# Design review: a nanobody against a Sphingomonas Rho N-terminal domain protein

The target was a Rho termination factor N-terminal domain-containing protein from Sphingomonas, possibly a single domain of it. The site comprised a helix, the following loop and part of a later helix.

Target sequence: MKKIYLIGAAMVGTKLRYPSDGVIETSPEQADDLVKAGLARVDDLDSLKVDELRAIALAESVSVGPAVLKDDLIAAIRARRQNKA

Starting nanobody: QVQLVETGGGLVQAGGSLRLSCVASGGTLTLIQDGWFRQAPGKERDFVAGIYLDDGSTYYQDSVKGRFTISRDNAKNTVYLQMNSLKPEDTAVYYCKANYNLGPGSYDYLDVWGRGTLVTVSS

Structure prediction before any mutation:
Amino acid sequence: MKKIYLIGAAMVGTKLRYPSDGVIETSPEQADDLVKAGLARVDDLDSLKVDELRAIALAESVSVGPAVLKDDLIAAIRARRQNKA
Amino acid sequence: QVQLVETGGGLVQAGGSLRLSCVASGGTLTLIQDGWFRQAPGKERDFVAGIYLDDGSTYYQDSVKGRFTISRDNAKNTVYLQMNSLKPEDTAVYYCKANYNLGPGSYDYLDVWGRGTLVTVSS
């Protein structure tokens, strides 16, 4: 199983899914197909270090407070991606 | 209400240097982080550099590492971007961004953007 997030609406398996659905777990093969098509990106946030997550938060304009836990930082990044404005 | 004003943009030859400034004025909100972004013609706005106020840690887009330096003067409410070894691909409108806590003890945040300053790097 591989974690992805959608850029726009896409068929995942037999279901039409949306960026508002958040993180989607699917087969590596389907994830690769969606990424190649430009419809999704890999979500590897759980495997990253805090420094890497702080860099992503800055780059994606994610608003975070001081002294947040790693899990809170991941949740904030995922919420921003899910809520893309 | 907080306002951000960028200065320091202009025309410079490749290999040259510029220092951008972003002065924050108005409001009493607690600053959490600053960043610089840029937008080249026909492209999306891209992250350049950022700084967290809690520990002063800095982060850079790979293409600018070693050439650009973000820094902050807290007394002047000013964030800087020192740009050295400039290349034509650095040509863009540069925007500063600040992220503020909306109130004491709050976990709600406000993003404020500047109007941008144009940097043109001629070959």
């Amino acid at each position: 199983m591989k974690k992805i997030y959608l850029i726009g609406a896409a068929m995942v398996g037999t279901k039409l899914r949306y960026p508002s659905d958040g993180v989607i777990e699917t087969s590596p093969e389907q994830a690769d197909d969606l990424v190649k098509a430009g419809l999704a990106r890999v979500d590897d946030l759980d495997s990253l270090k805090v420094d890497e997550l702080r860099a992503i938060a800055l780059a994606e304009s994610v608003s975070v407070g001081p002294a947040v836990l790693k899990d809170d930082l991941i949740a904030a990044i995922r919420a921003r991606r899910q809520n893309k404005a | 209400q907080v306002q951000l004003v960028e200065t320091g943009g202009g025309l410079v030859q490749a290999g040259g240097s510029l220092r951008l400034s972003c002065v924050a004025s108005g409001g009493t909100l607690t600053l959490i982080q600053d960043g610089w972004f840029r937008q080249a013609p026909g492209k999306e706005r891209d992250f350049v550099a950022g700084i967290y106020l809690d520990d002063g840690s800095t982060y850079y887009q790979d293409s600018v590492k070693g050439r650009f330096t973000i820094s902050r003067d807290n007394a002047k409410n000013t964030v800087y971007l020192q740009m050295n070894s400039l290349k034509p691909e650095d040509t863009a409108v540069y925007y500063c961004k600040a992220n503020y806590n909306l109130g004491p003890g709050s976990y709600d945040y406000l993003d404020v953007w500047g109007r941008g300053t144009l940097v043109t790097v001629s070959s």

Every structure and binding outcome here came from computation rather than experiment. Numbering is sequential along each chain and follows no antibody scheme.

At the start, the binder's CDR2 lay against the target helix around R54 and L58, while CDR3 met the target loop from S61 to G65.

## 1. Y52F and Y59A

Binder Y52 hydrogen-bonded to the backbone of target R54 and lay against R54 and L58. Binder Y59 bonded to target D51 and R54 and also covered A55 and L58. The mutant ranked lower than the start. F52 kept its packing and reached target V64, while A59 touched only A55 and L58. The missing hydroxyl bonds and reduced packing at position 59 probably contributed.

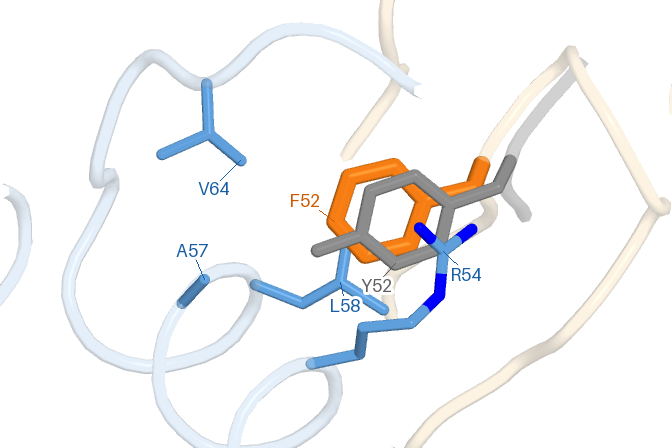
Y52F beside target R54, A57, L58 and V64, with the old side chain gray, the new one orange and target residues blue. Here and below, any dashes link polar atoms that lie close in one sampled model; the text follows the consensus of the predictions, so the two can differ.

## 2. Y52F and D111N

Y52 again lost the hydroxyl that bonded to target R54, and D111, which grazed target S61 and S63, lost its charge. This pair ranked far lower than the start. No reliable pose emerged, so the contacts offered no explanation.

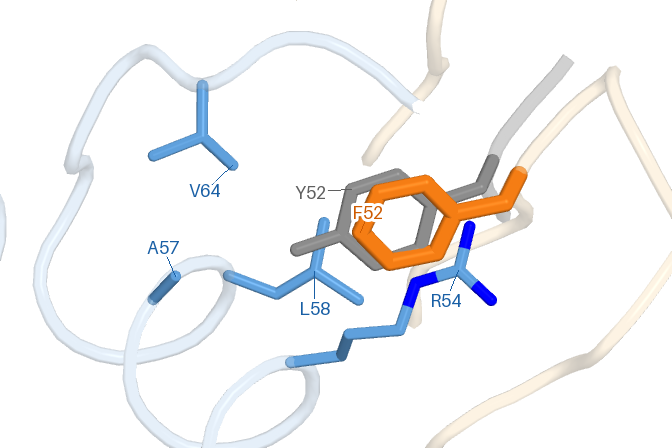
Y52F with target R54, A57, L58 and V64.

## 3. G50L and D54Q

Binder G50 lightly touched target L58, and D54 formed a salt bridge with target R54. The result ranked far below the start, and its placement was uncertain. Leucine may have crowded the helix, while neutral glutamine could not keep the salt bridge.

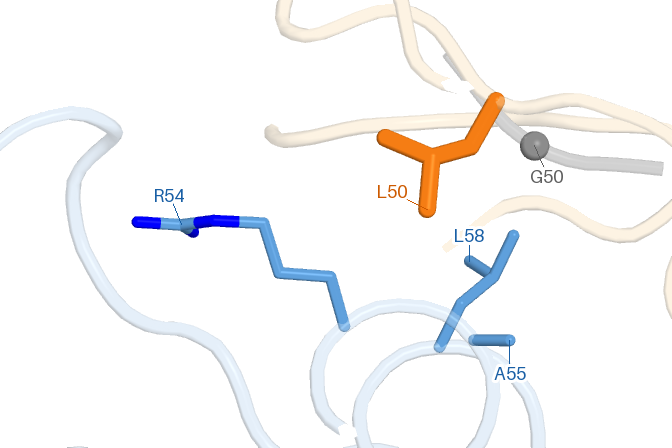
G50L near target R54, A55 and L58.

## 4. N99H and D111E

In CDR3, N99 hydrogen-bonded to target S63, while D111 only brushed target S61 and S63. The mutant ranked higher and became the running best.

H99 bonded to target S61 and lay along S61, V62 and S63. E111 also bonded to S61 and formed a salt bridge with target R80, probably through glutamate's longer reach. Binder Y109 gained contacts with target S61 and V62, although Y59 lost target D51. Either mutation could have driven the gain.

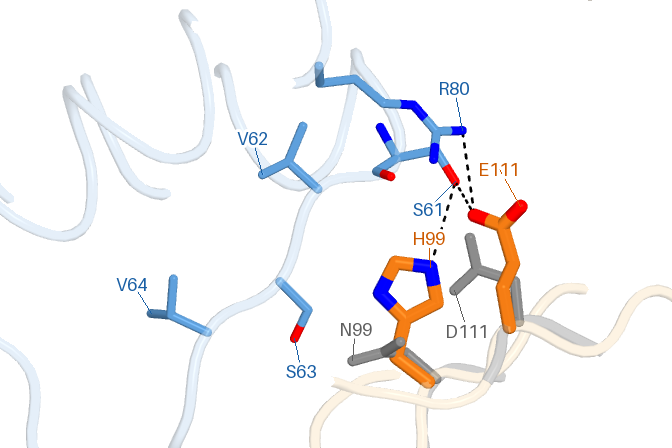
N99H and D111E with target S61 to V64 and R80.

## 5. Y52F and Y107S

Y52 bonded to the backbone of target R54, whereas Y107 skimmed target V64 and G65. Against the running best, the mutant ranked far lower. It could not be placed reliably, leaving the cost of each mutation unresolved.

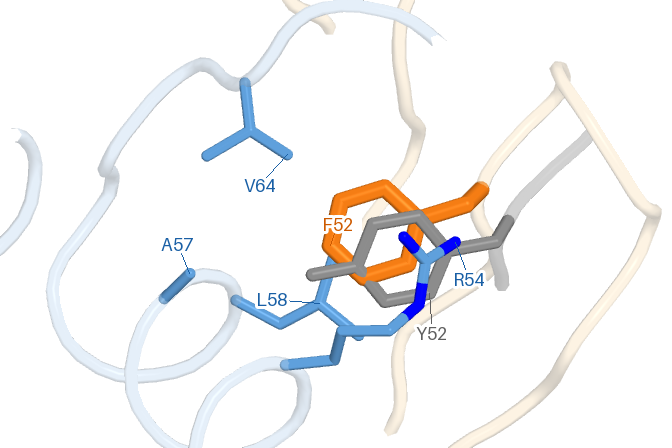
Y52F among target R54, A57, L58 and V64.

## 6. Y52L and H99K

These mutations replaced the Y52 ring on target R54 and L58 and the H99 ring along target S61 to S63. A far lower rank followed, with no dependable pose. Leucine and lysine plausibly failed to reproduce the rings' combination of flat packing and directed hydrogen bonds.

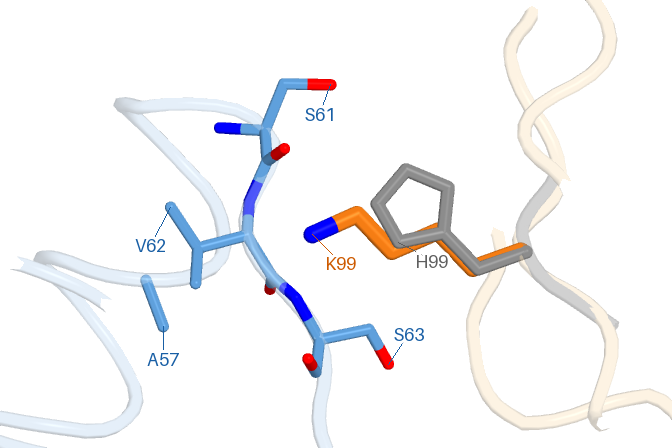
H99K laid onto the earlier design's pose, with target A57, S61, V62 and S63.

## 7. I51K and K97S

Binder I51 had marginal contact with target L58, and K97 rested on target S61. This mutant ranked higher, and both mutations were carried forward. K51 remained marginal and S97 made no lasting target contact, but framework F37 gained packing on target A59. Shortening residue 97 may have let the framework settle closer, though the contacts did not clearly explain the gain.

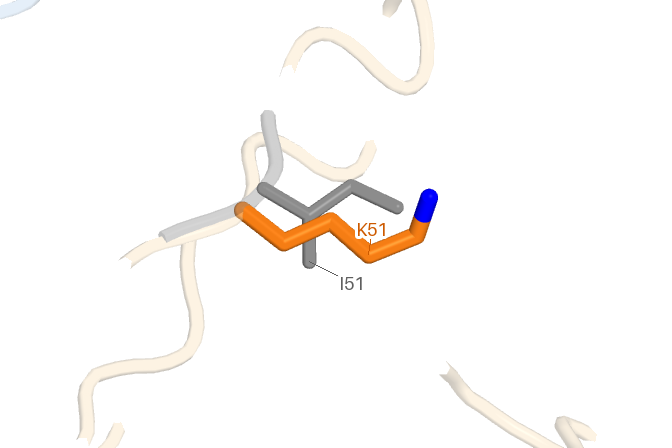
I51K, with no target residue near enough to be drawn.

## 8. D34P and E111M

D34 in CDR1 grazed target L58, while E111 bonded to target S61 and paired with R80. Their replacement ranked far lower and gave no trustworthy model of the complex. Methionine could not supply the salt bridge, and proline may have distorted the binder's backbone.

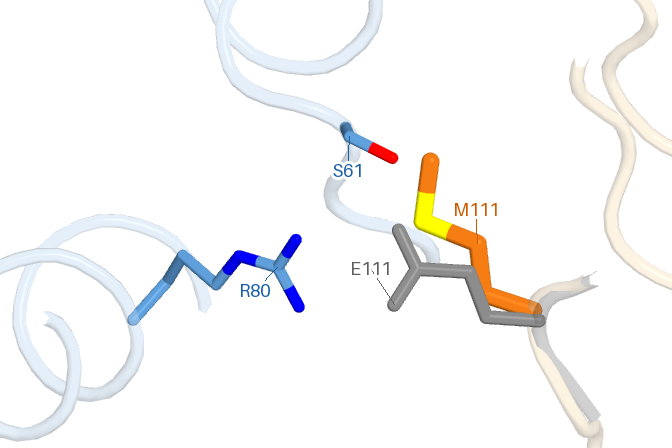
E111M overlaid on the earlier design's pose, beside target S61 and R80.

## 9. I32Y and G50T

Binder I32 sat against target S63, and G50 just reached target L58. The mutant ranked far below the running best. Its pose was unresolved, but both mutations added bulk, so crowding was a possible cause.

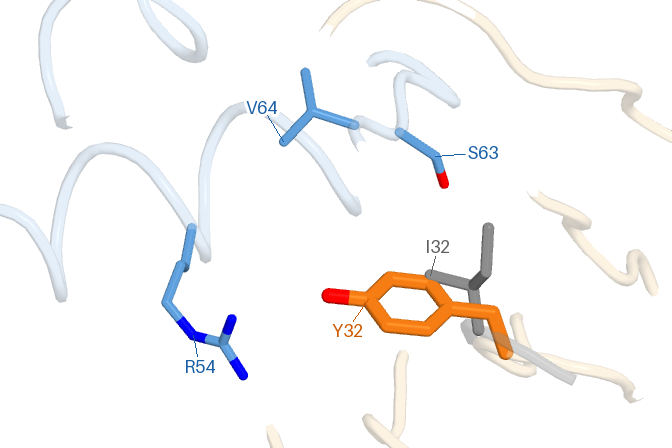
I32Y placed on the earlier design's pose, near target R54, S63 and V64.

## 10. Y59E and Y107D

In the running best, Y59 covered target A55 and L58, and Y107 contacted target V68. With both made acidic, the design ranked far lower. No convincing pose was found. Carboxylates are costly to bury and probably suited these nonpolar surfaces poorly.

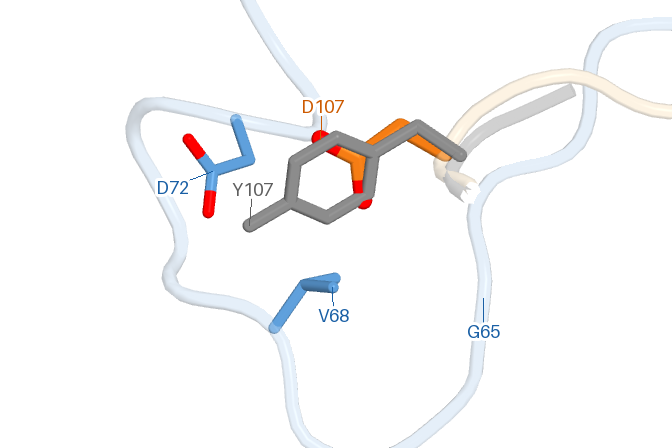
Y107D laid onto the earlier design's pose, with target G65, V68 and D72.

## 11. D54E and N101I

Binder D54 paired with target R54, while N101 brushed target G65 and P66. The mutant ranked higher and took over as the running best.

E54 gave up the salt bridge to lie against target P66 and bond to the backbone of A67, and I101 only grazed P66. Binder Q33 and Y52 gained contacts with target V64, and Y59 regained its bond to target D51, while some contacts with target V62 and S63 disappeared. Glutamate's reach to the far end of the loop may have helped, but it was not tested apart from N101I.

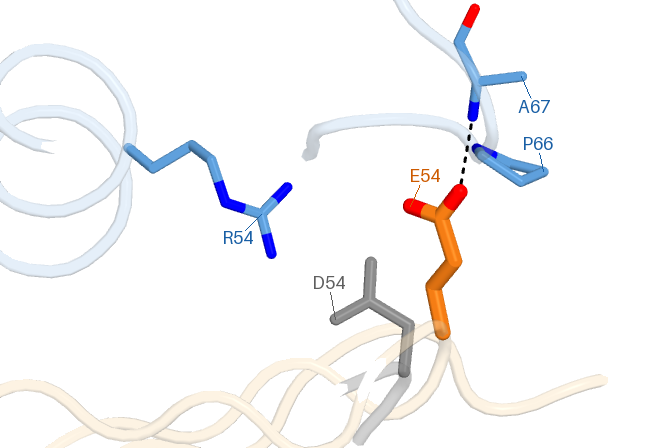
D54E with target R54, P66 and A67.

## 12. G50L and Y59E

G50 lay at the edge of target L58, and Y59 spanned the helix, bonding to target D51 and R54. The combination ranked far lower than the new running best and had no reliable placement. Added bulk at 50 and the lost ring at 59 were both plausible causes.

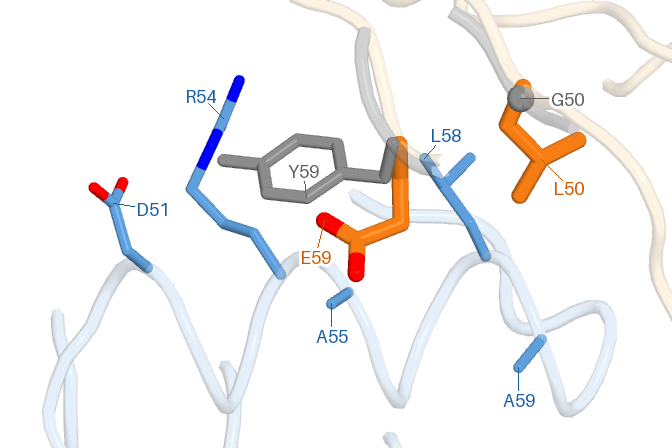
Y59E and G50L on the earlier design's pose, with target D51, R54, A55, L58 and A59.

## 13. Y52V and Y109M

Y52 contacted target R54, L58 and V64, and Y109 lay on target S63 and G65, each also bonding to target backbone. This mutant ranked lower. V52 retained only V64, and M109 only S63. Binder S57 and Y59 lost their bonds to target R54, and E54 lost its packing on target P66. New CDR1 contacts with the loop apparently did not compensate.

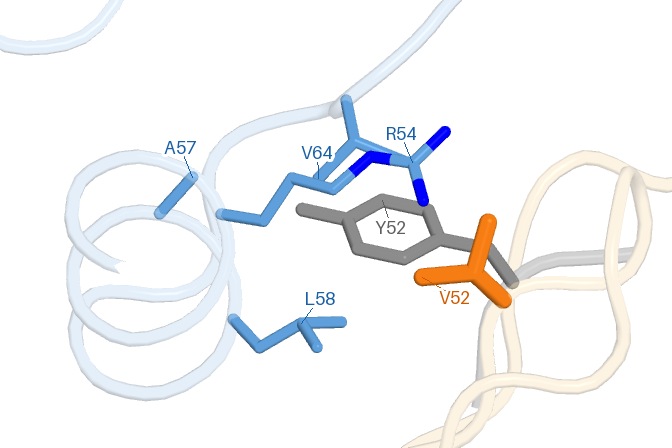
Y52V beside target R54, A57, L58 and V64.

## 14. G50L and E111D

G50, next to target L58, was enlarged, and E111, the partner of target S61 and R80, was shortened. The design ranked far lower, without a credible pose. Aspartate may have been too short to reach R80, as in the starting design, although G50L alone might have accounted for the drop.

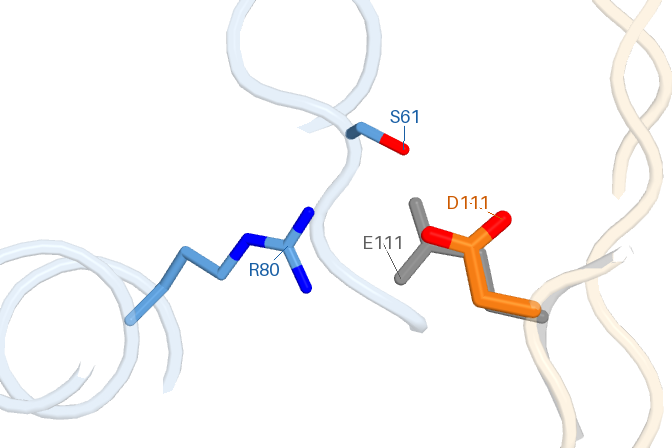
E111D overlaid on the earlier design's pose, with target S61 and R80.

## 15. Y52D and Y59N

Both binder tyrosines bonded to target R54 and covered L58, with Y59 also bonding to target D51. The mutant ranked far lower. Its position on the target was uncertain, but short polar side chains probably could not replace the aromatic packing.

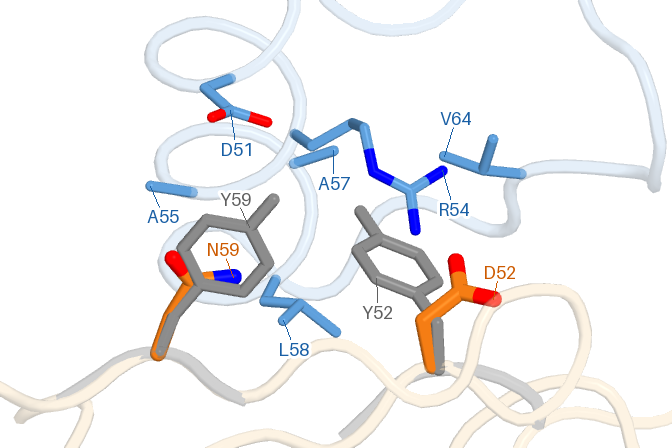
Y59N and Y52D on the earlier design's pose, near target D51, R54, L58 and V64.

## 16. E54D and H99V

Binder E54 contacted target P66 and A67, while H99 lay along the loop and bonded to target S61 and S63. The pair ranked far below the running best. D54 returned to the salt bridge with target R54, and V99 scarcely reached S63. Binder Q33 and Y52 lost target V64, and F37 lost target S61. Weaker engagement at both ends of the loop was the likely cause.

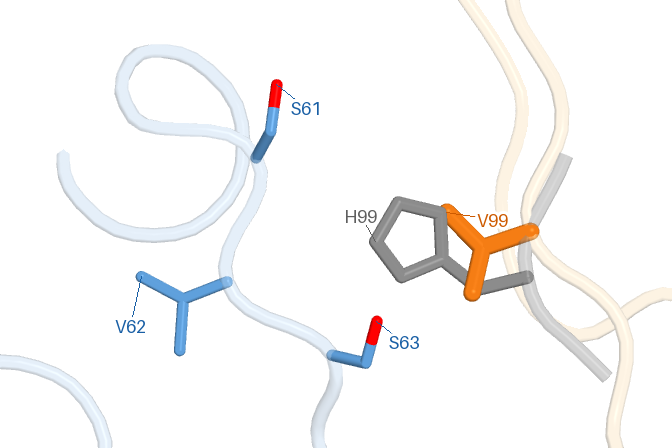
H99V beside target S61, V62 and S63.

## 17. Y52F and E111I

Y52 bonded to the backbone of target R54, and E111 engaged target S61 and R80. The mutant ranked lower. F52 preserved the packing without the hydrogen bond, and I111 only skimmed target S61 and S63. Target S61 also lost its bond to binder H99 and its packing with F37. The loss of polar contacts probably mattered, though neither mutation was isolated.

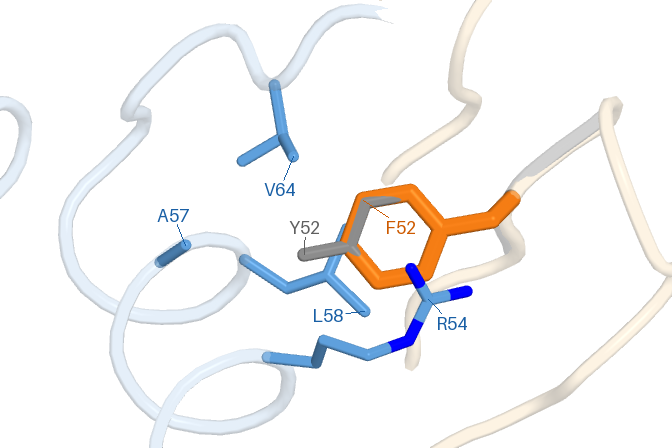
Y52F against target R54, A57, L58 and V64.

## The final design and what the target wants

Mutant 11 was the overall best, carrying I51K, D54E, K97S, N99H, N101I and D111E. It ranked far higher than the start, with a confidently predicted interface.

Final nanobody: QVQLVETGGGLVQAGGSLRLSCVASGGTLTLIQDGWFRQAPGKERDFVAGKYLEDGSTYYQDSVKGRFTISRDNAKNTVYLQMNSLKPEDTAVYYCSAHYILGPGSYDYLEVWGRGTLVTVSS

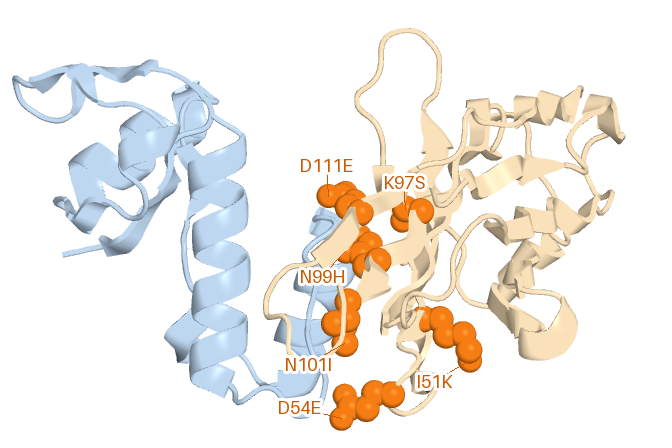
The final complex, with the target pale blue, the binder pale orange and side chains that differ from the start as orange spheres.

On the target helix, the predictions favored tyrosines at binder positions 52 and 59, which covered R54 and L58 while supplying hydrogen bonds. Binder D55 and S57 added polar contacts to target R54, and Q33, F37 and F47 packed around target L58 and A59, though these five positions were never varied.

Along the target loop, the favored binder had histidine at 99 for S61 and S63, tyrosine at 109 for G65, and glutamate at 54 for P66 and A67. Another glutamate, at 111, reached target S61 and R80. Binder K51, S97 and I101 had little direct contact.

Because mutations came in pairs, preferences at single positions remained inferences. Overall, the predictions favored keeping glycine at binder position 50, and argued against replacing the interface tyrosines or H99, or shortening either glutamate, or removing the charge at 111.